# Swapping residues in a minibinder against nucleoside 2-deoxyribosyltransferase

The target is nucleoside 2-deoxyribosyltransferase from the Parcubacteria group.

Target sequence: MKIYVGCALTHASEEFKRAVDILKIALREDGHFVFDFLGLVAGTAEDVYVWDIHNCVAKCDVFIALVDHPSTGLGYELSTAVEKNGKPTLALAQTNALVTRLVLGINEPCYTFARYETLEEIPLLVKQFIAGKV

Starting binder: NEYEGETDYERAERILRRVERAKEENPEAYELFMENYAALAKIVSRLSDETFDRVSELKQRFDIAMMRDPDKLEEIAEEMEELREEGEEELAQ

Computed backbone of the complex, before any changes:
Amino acid sequence: MKIYVGCALTHASEEFKRAVDILKIALREDGHFVFDFLGLVAGTAEDVYVWDIHNCVAKCDVFIALVDHPSTGLGYELSTAVEKNGKPTLALAQTNALVTRLVLGINEPCYTFARYETLEEIPLLVKQFIAGKV
Amino acid sequence: NEYEGETDYERAERILRRVERAKEENPEAYELFMENYAALAKIVSRLSDETFDRVSELKQRFDIAMMRDPDKLEEIAEEMEELREEGEEELAQ
Repeated sequence: MKIYVGCALTHASEEFKRAVDILKIALREDGHFVFDFLGLVAGTAEDVYVWDIHNCVAKCDVFIALVDHPSTGLGYELSTAVEKNGKPTLALAQTNALVTRLVLGINEPCYTFARYETLEEIPLLVKQFIAGKV
Repeated sequence: NEYEGETDYERAERILRRVERAKEENPEAYELFMENYAALAKIVSRLSDETFDRVSELKQRFDIAMMRDPDKLEEIAEEMEELREEGEEELAQ
């Protein structure tokens, strides 16, 4: 499958950033294609938009949103994946993370929200979600 | 019996440490790849979908080589450099 992992990292801990890297490795080890966003730091705003929305979000089979940290960009990705493209989408947040009710309230059939207690649970929850989407 | 005493998370973390070592041991290939990847990313809005797909696929090959076969990193970095040249030619058209 082609998988895109969206998350806000600017204010994230180093442990969270490492857990995101670990998730991507785990998915590649299972033979999935995992899109990468991090190459666009120096691009124009249009380059970021085209790379992210028209390619990563539009072309993925599954969208994974780690919504632990708020981000306007992540919100736009999530809305595009779920509302416009109808992509199977899992949103995850740590039990104590503050998540906007707009994300918690999404009622589209392709969308699932779940909580995790420890970072080690993230790959397990993502793999369970993917296995349910045959 | 999938790897006694090792969870999937622990396995992926061990592989991440391998990736970090591959970068340290192959700095020229890593830098060549990343410079050309970044150069393509800076013009991606003006490239075809086909070129984007090739960039993404080559990035995936590089990441997997970092995980499993660092002897291929130089070859893949050279392929990314060739793709960057093609992308700049496409832009000039």

All structures and outcomes here are computed predictions, not laboratory measurements.

## Tyr9Lys, Tyr37Ile, Glu57Gln

Problem: Do these swaps sacrifice the starting binder's predicted strength?

Solution: Yes, predicted strength falls sharply, so the starting design stays. In binder helix 1, Tyr9 lies against target Ile22, Leu119, Glu120 and Pro123, whereas lysine keeps only Glu120. In helix 2, Ile37 trades target Trp51 for Leu40. Losing aromatic packing probably hurts.

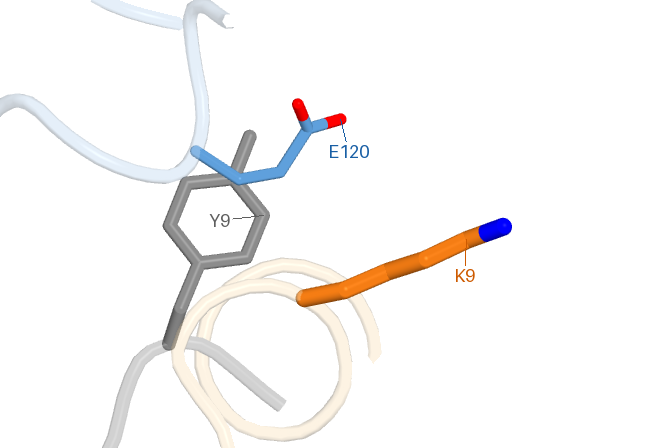
Tyr9Lys near target Glu120, with the old binder overlaid on the new pose (old side chain gray, new orange, target blue). These views use one predicted model apiece and draw its polar contacts as dashes; the text goes by what most predictions agree on, which may be fewer bonds.

## Glu13Lys, Ile15Asp, Met67Ala

Problem: What's the binding outcome of these swaps?

Solution: A predicted reduction, so they are dropped. Binder Lys13 loses the salt bridge to target Arg18, and Asp15 replaces hydrophobic packing with a negative charge beside target Glu29. In helix 3, Ala67 no longer reaches target Arg28 or Glu29.

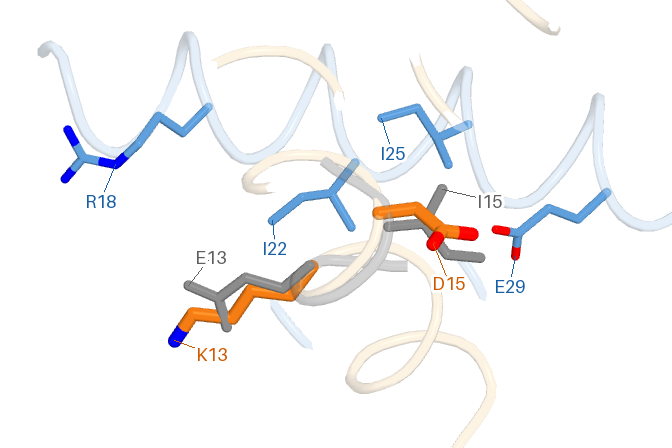
Ile15Asp and Glu13Lys with target Arg18, Ile22, Ile25 and Glu29.

## Glu13Ser, Glu20Pro, Ser45Gly

Problem: Do these swaps strengthen binding?

Solution: No, modelled binding gets much weaker, and the mutant is discarded. The binder's salt bridges to target Arg18 disappear, as do Ser45's hydrogen bonds to target Asp47. Proline and glycine may also destabilize their helices.

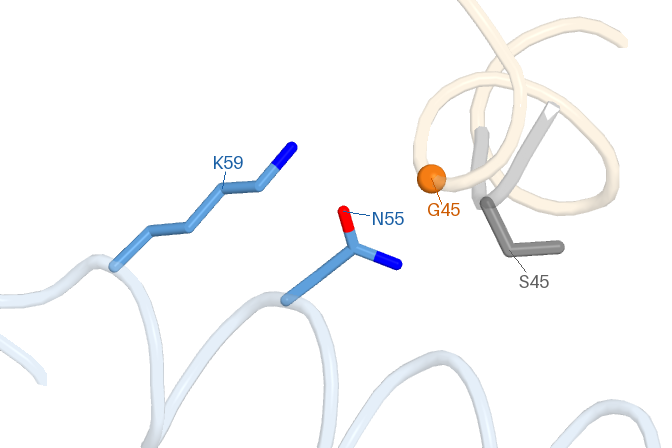
Ser45Gly near target Asn55 and Lys59, with the old binder overlaid on the new pose.

## Leu16Lys, Arg17Gly, Gln60His, Arg68Val

Problem: How does this mutant bind compared with the best design so far?

Solution: It is predicted to bind more weakly and is set aside. Binder Lys16 brings positive charge beside target Arg18, His60 lacks glutamine's hydrogen bonds to target Arg28 and His32, and Val68 cannot pair with target Glu29. The pose shifts, and any repulsion relieved by removing binder Arg17 apparently fails to compensate.

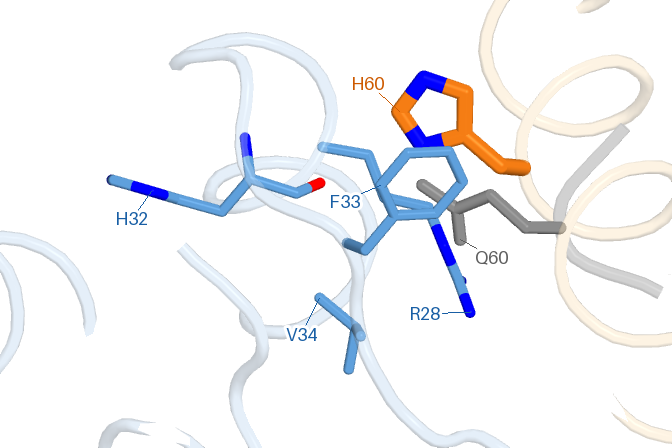
Gln60His with target Arg28, His32, Phe33 and Val34.

## Asp8Tyr, Glu57Gln, Lys59Met, Met67Phe

Problem: Does this mutant give up binding strength?

Solution: Yes, the predicted loss is large, and it is rejected. The swaps remove charges that paired binder Asp8 with target Lys127 and binder Lys59 with target Asp36. The mutant cannot be placed reliably, so the cause remains uncertain.

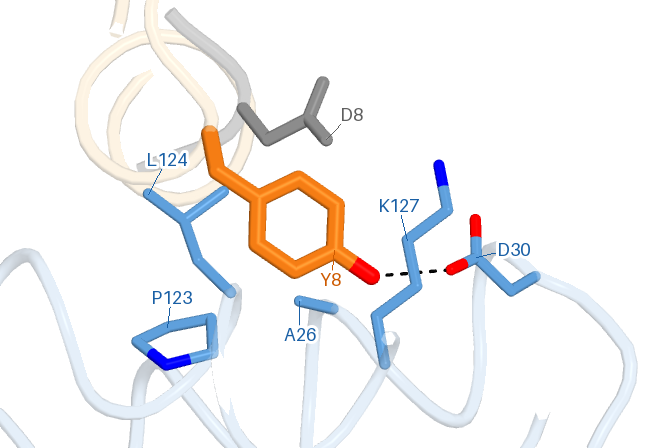
Asp8Tyr with target Asp30, Pro123 and Lys127.

## Tyr9Met, Leu16Val, Glu20Asp

Problem: What happens to binding with these swaps?

Solution: A large computed reduction, so none is kept. Binder Met9 misses target Leu119 and Pro123, while the shorter Val16 and Asp20 lose target Arg18. Preserving hydrophobicity or charge seems insufficient without shape and reach.

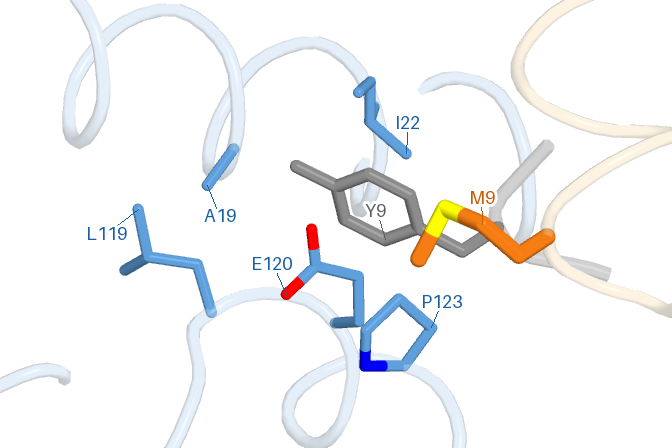
Tyr9Met with target Ile22, Leu119, Glu120 and Pro123.

## Gly5Asn, Asn26Tyr, Ile43Val, Glu79Gln

Problem: Does this combination strengthen binding?

Solution: No, predicted binding stays about the same, and the starting design remains. Binder positions 5 and 26, in loops, and 79, in helix 4, make no lasting target contact. Either side chain at 43 only grazes target Asp47, which plausibly explains the tolerance.

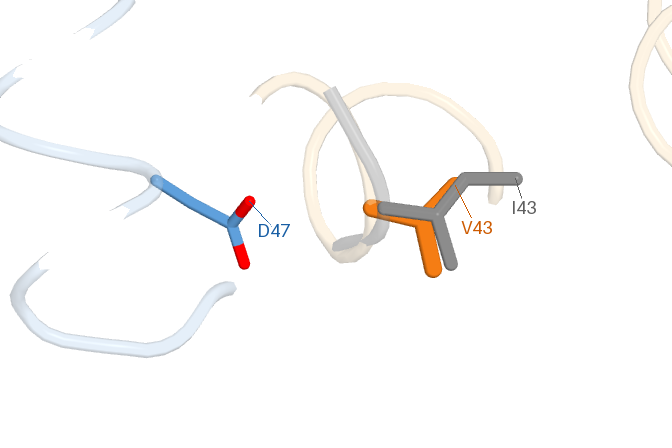
Ile43Val beside target Asp47.

## Ala38Arg, Ile43Val, Lys59Glu

Problem: How does this mutant compare with the best design so far?

Solution: It is expected to bind far more weakly and is dropped. Binder Lys59's salt bridge to target Asp36 becomes an encounter between negative charges. That reversal is the likeliest cause, though unproven, since binder Arg38 makes no stable contact and Ile43Val was tolerated earlier.

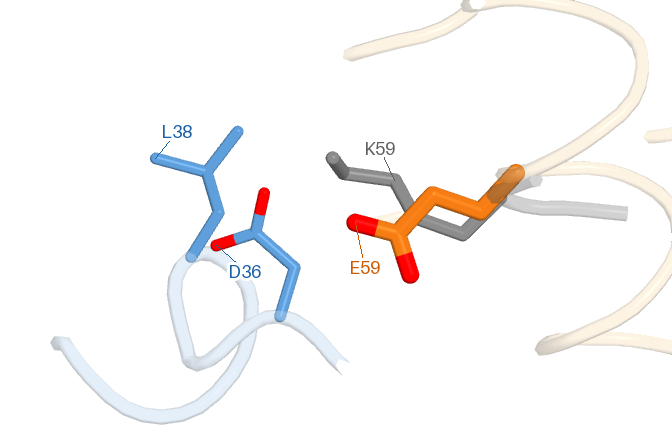
Lys59Glu with target Asp36 and Leu38.

## Tyr9Arg, Arg11Tyr, Ala12Gly, Tyr37Arg

Problem: Do these swaps sacrifice binding strength?

Solution: Yes, modelled strength drops steeply, so they are discarded. Binder Arg9 retains only target Glu120, and Gly12 gives up alanine's packing against target Ile22, Ile25 and Ala26. In the shifted pose, Tyr11 reaches target Lys127 and Arg37 pairs with target Asp36, apparently poor substitutes for nonpolar contact.

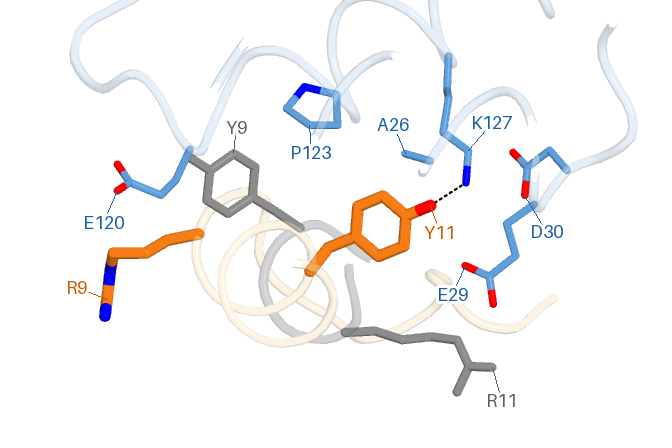
Tyr9Arg and Arg11Tyr near target Glu120, Pro123 and Lys127, with the old binder overlaid on the new pose.

## Tyr9Arg, Glu13Trp, Ile15Asn

Problem: What's the binding outcome for this mutant?

Solution: A large predicted reduction, and it is rejected. Binder Arg9 pairs with target Glu120 and Asn15 hydrogen-bonds to target Glu29, but both abandon hydrophobic neighbours as the binder shifts. Trp13 touches target Arg18 without glutamate's salt bridge.

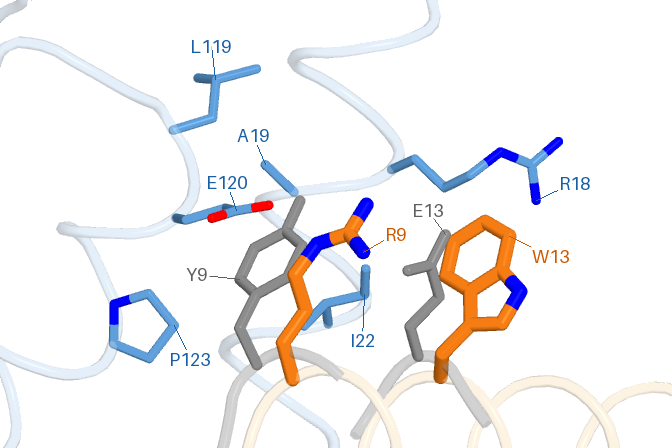
Tyr9Arg and Glu13Trp with target Arg18, Ile22 and Glu120.

## Tyr9Phe, Met67Gln, Gly87His

Problem: Do these swaps strengthen binding?

Solution: Yes, predicted binding strengthens, making this the best design so far. Binder Phe9 keeps tyrosine's packing, suggesting the hydroxyl is dispensable. Gln67 rests against target Ile25 and hydrogen-bonds to target Arg28 and Glu29, a pair suited to an amide that both accepts and donates. Binder His87 makes no lasting contact. No swap's contribution is isolated.

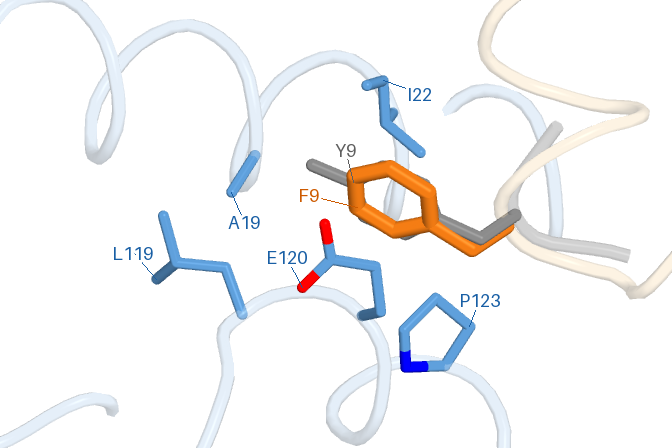
Tyr9Phe with target Ile22, Leu119, Glu120 and Pro123.

## Glu57Ile, Ile64Leu, Gln67Met

Problem: How does this mutant bind relative to the best design so far?

Solution: It binds more weakly in the model and is set aside. Binder Met67 touches target Arg28 and Glu29 without glutamine's hydrogen bonds. That may contribute, although the peripheral swaps at 57 and 64 could matter too.

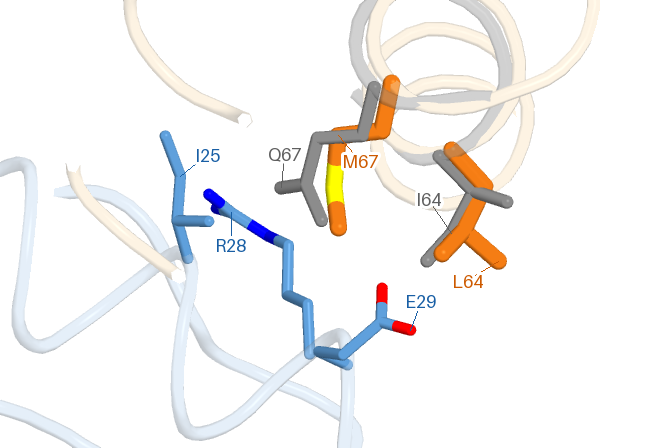
Gln67Met and Ile64Leu with target Ile25, Arg28 and Glu29.

## Phe9Leu, Glu57Asp, Asp63Ile

Problem: Does this combination cost binding strength?

Solution: Yes, the predicted cost is large, so it is dropped. Of the ring's target partners, binder Leu9 keeps only Ile22, suggesting leucine cannot span the patch. Binder Ile63 still touches target Arg28 but loses the salt bridge.

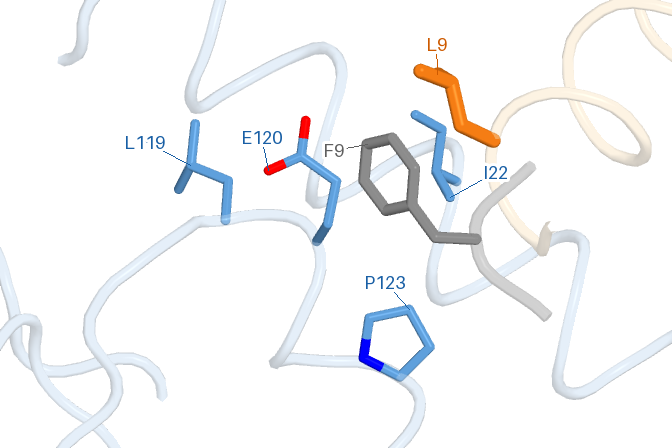
Phe9Leu with target Ile22, Leu119, Glu120 and Pro123.

## Asp8Ala, Ala38Asn, Val55Ile, Asp63Ser

Problem: What do these swaps do to binding?

Solution: They bring a predicted improvement, and all are carried forward. Binder Asn38 settles against target Val41, Ile55 maintains contact with target Trp51, and Asp49 gains a hydrogen bond to target His54. Ala8 and Ser63 surrender salt bridges to target Lys127 and Arg28, so those appear dispensable. The contacts don't single out a cause.

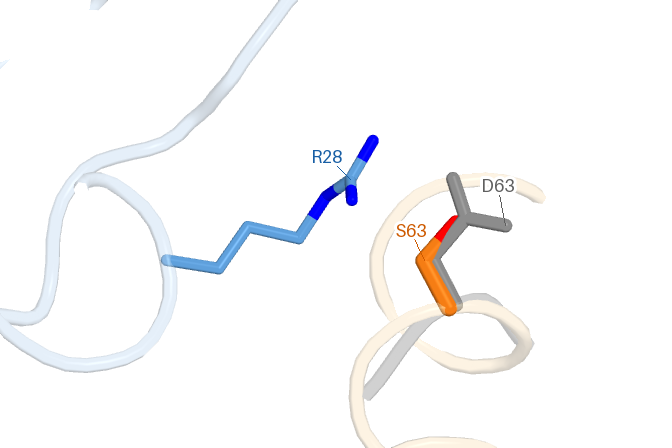
Asp63Ser beside target Arg28.

## Asn38Pro, Lys42His, Ile43Lys, Ser45Ile

Problem: Does this mutant hold the target more strongly?

Solution: No, computed binding gets much weaker, and it is discarded. Isoleucine lacks the hydroxyl that binder Ser45 offers target Asp47, and proline may distort helix 2. With no dependable pose, both explanations are tentative.

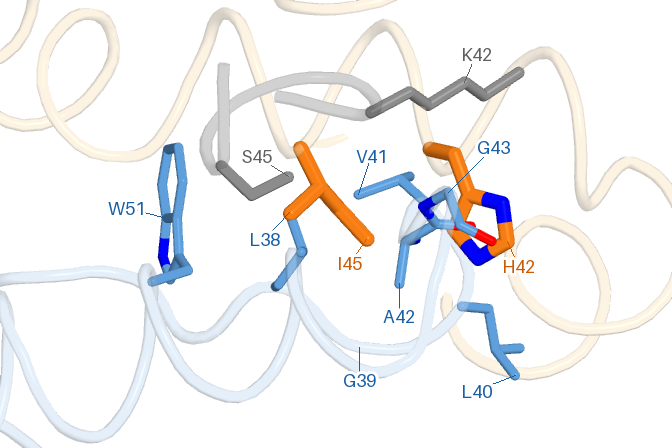
Ser45Ile and Lys42His near target Val41, Gly43 and Trp51, with the mutant overlaid on the earlier pose.

## Val19Met, Ala41Val, Ile43Ala, Arg68Met

Problem: How does this mutant's binding compare with that of the best design so far?

Solution: It is predicted to be weaker, so the swaps are dropped. Binder Val41 meets target Leu38 instead of Trp51, which binder Tyr37 also leaves, and Met68 loses the salt bridge to target Glu29. Met19's added packing against target Ile25 seems insufficient compensation.

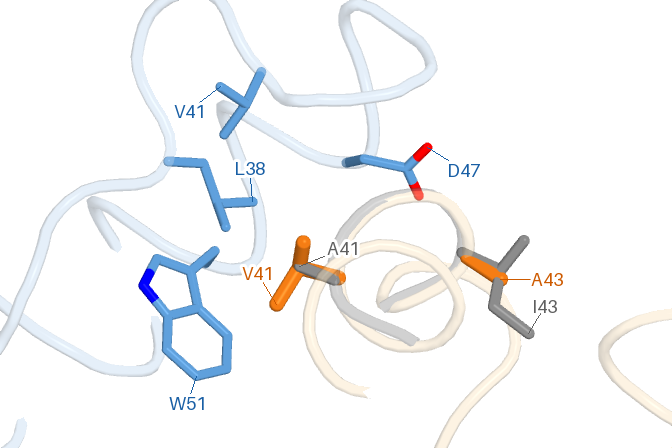
Ala41Val and Ile43Ala with target Leu38, Asp47 and Trp51.

## Phe9Leu, Ala12Met, Leu16Gln, Lys42Val

Problem: Do these swaps sacrifice binding strength?

Solution: Yes, modelled strength falls, and none is kept. Binder Met12, Gln16 and Val42 retain their predecessors' partners, but Leu9 touches only target Glu120, and Glu13 loses its salt bridge to target Arg18. The missing ring is again a suspect.

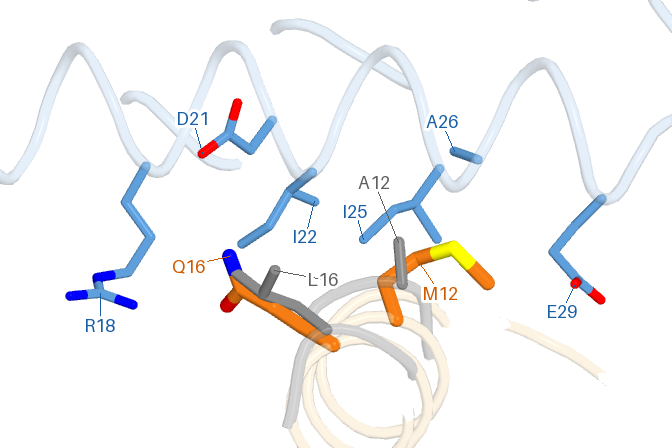
Leu16Gln and Ala12Met with target Arg18, Ile22, Ile25 and Ala26.

## Phe9Leu, Lys42Gln, Ser56Ala, Gln60Leu

Problem: What's the binding outcome of this combination?

Solution: A large predicted reduction, so it is rejected. The binder loses its ring at 9, and Leu60 cannot reproduce glutamine's hydrogen bonds to the backbone of target His32 and Val34. Either could matter, but the pose is too uncertain to tell.

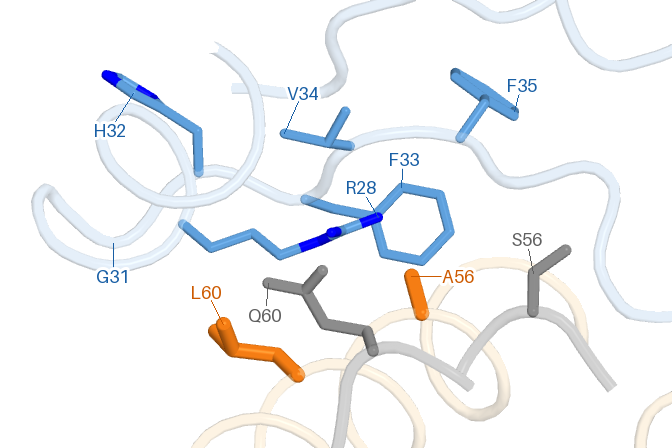
Gln60Leu and Ser56Ala with target Arg28, His32, Phe33 and Val34.

## Ala8Glu, Lys42Arg, Glu57Lys, Gln67Met

Problem: Do these swaps strengthen binding?

Solution: No, predicted binding stays about the same, and the best design so far stands. Binder Glu8 pairs with target Lys127 but approaches the like-charged target Asp30, while Arg42 loses target Val41. Met67 again forfeits glutamine's hydrogen bonds, so their value may be modest or offset here.

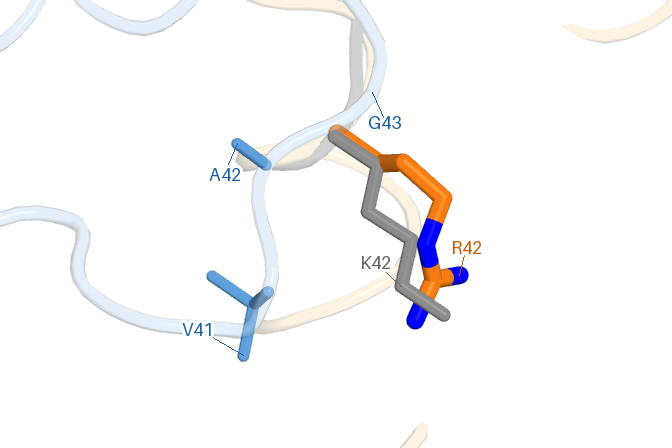
Lys42Arg with target Val41, Ala42 and Gly43.

## What this target wants from a binder

The best design overall carries Asp8Ala, Tyr9Phe, Ala38Asn, Val55Ile, Asp63Ser, Met67Gln and Gly87His. It is predicted to bind far better than the start, with a confidently modelled interface.

Final binder: NEYEGETAFERAERILRRVERAKEENPEAYELFMENYNALAKIVSRLSDETFDRISELKQRFSIAMQRDPDKLEEIAEEMEELREEHEEELAQ

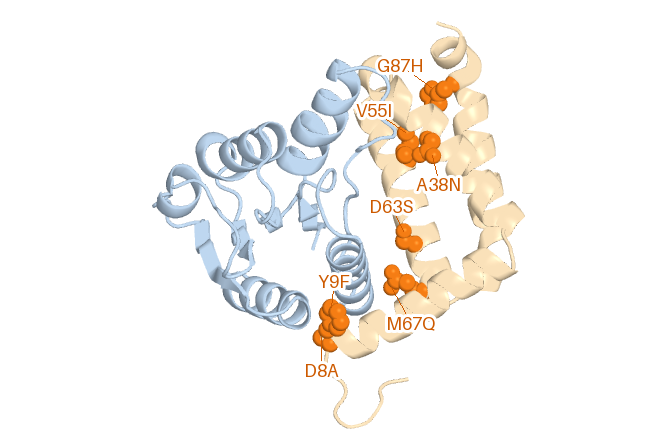
The final complex, with the target pale blue, the binder pale orange and side chains that differ from the start as orange spheres.

Because swaps come in groups, individual preferences are inferred. On binder helix 1, the predictions favor an aromatic ring at 9 across target Ile22, Leu119, Glu120 and Pro123. They also favor nonpolar residues at 12, 15 and 16 around target Ile25, and glutamates at 13 and 20 facing target Arg18.

On helices 2 and 3, they favor Tyr37, Ala41, Val44, Phe52 and Ile55 surrounding target Trp51, with Ser45 hydrogen-bonding to target Asp47. Amides suit binder positions 60 and 67, near target Arg28, and positive charges suit 59 and 68, opposite target Asp36 and Glu29.

The predictions disfavor nonaromatic residues at binder position 9, acids facing target Glu29 or Asp36, and proline or glycine introduced into the contacting helices.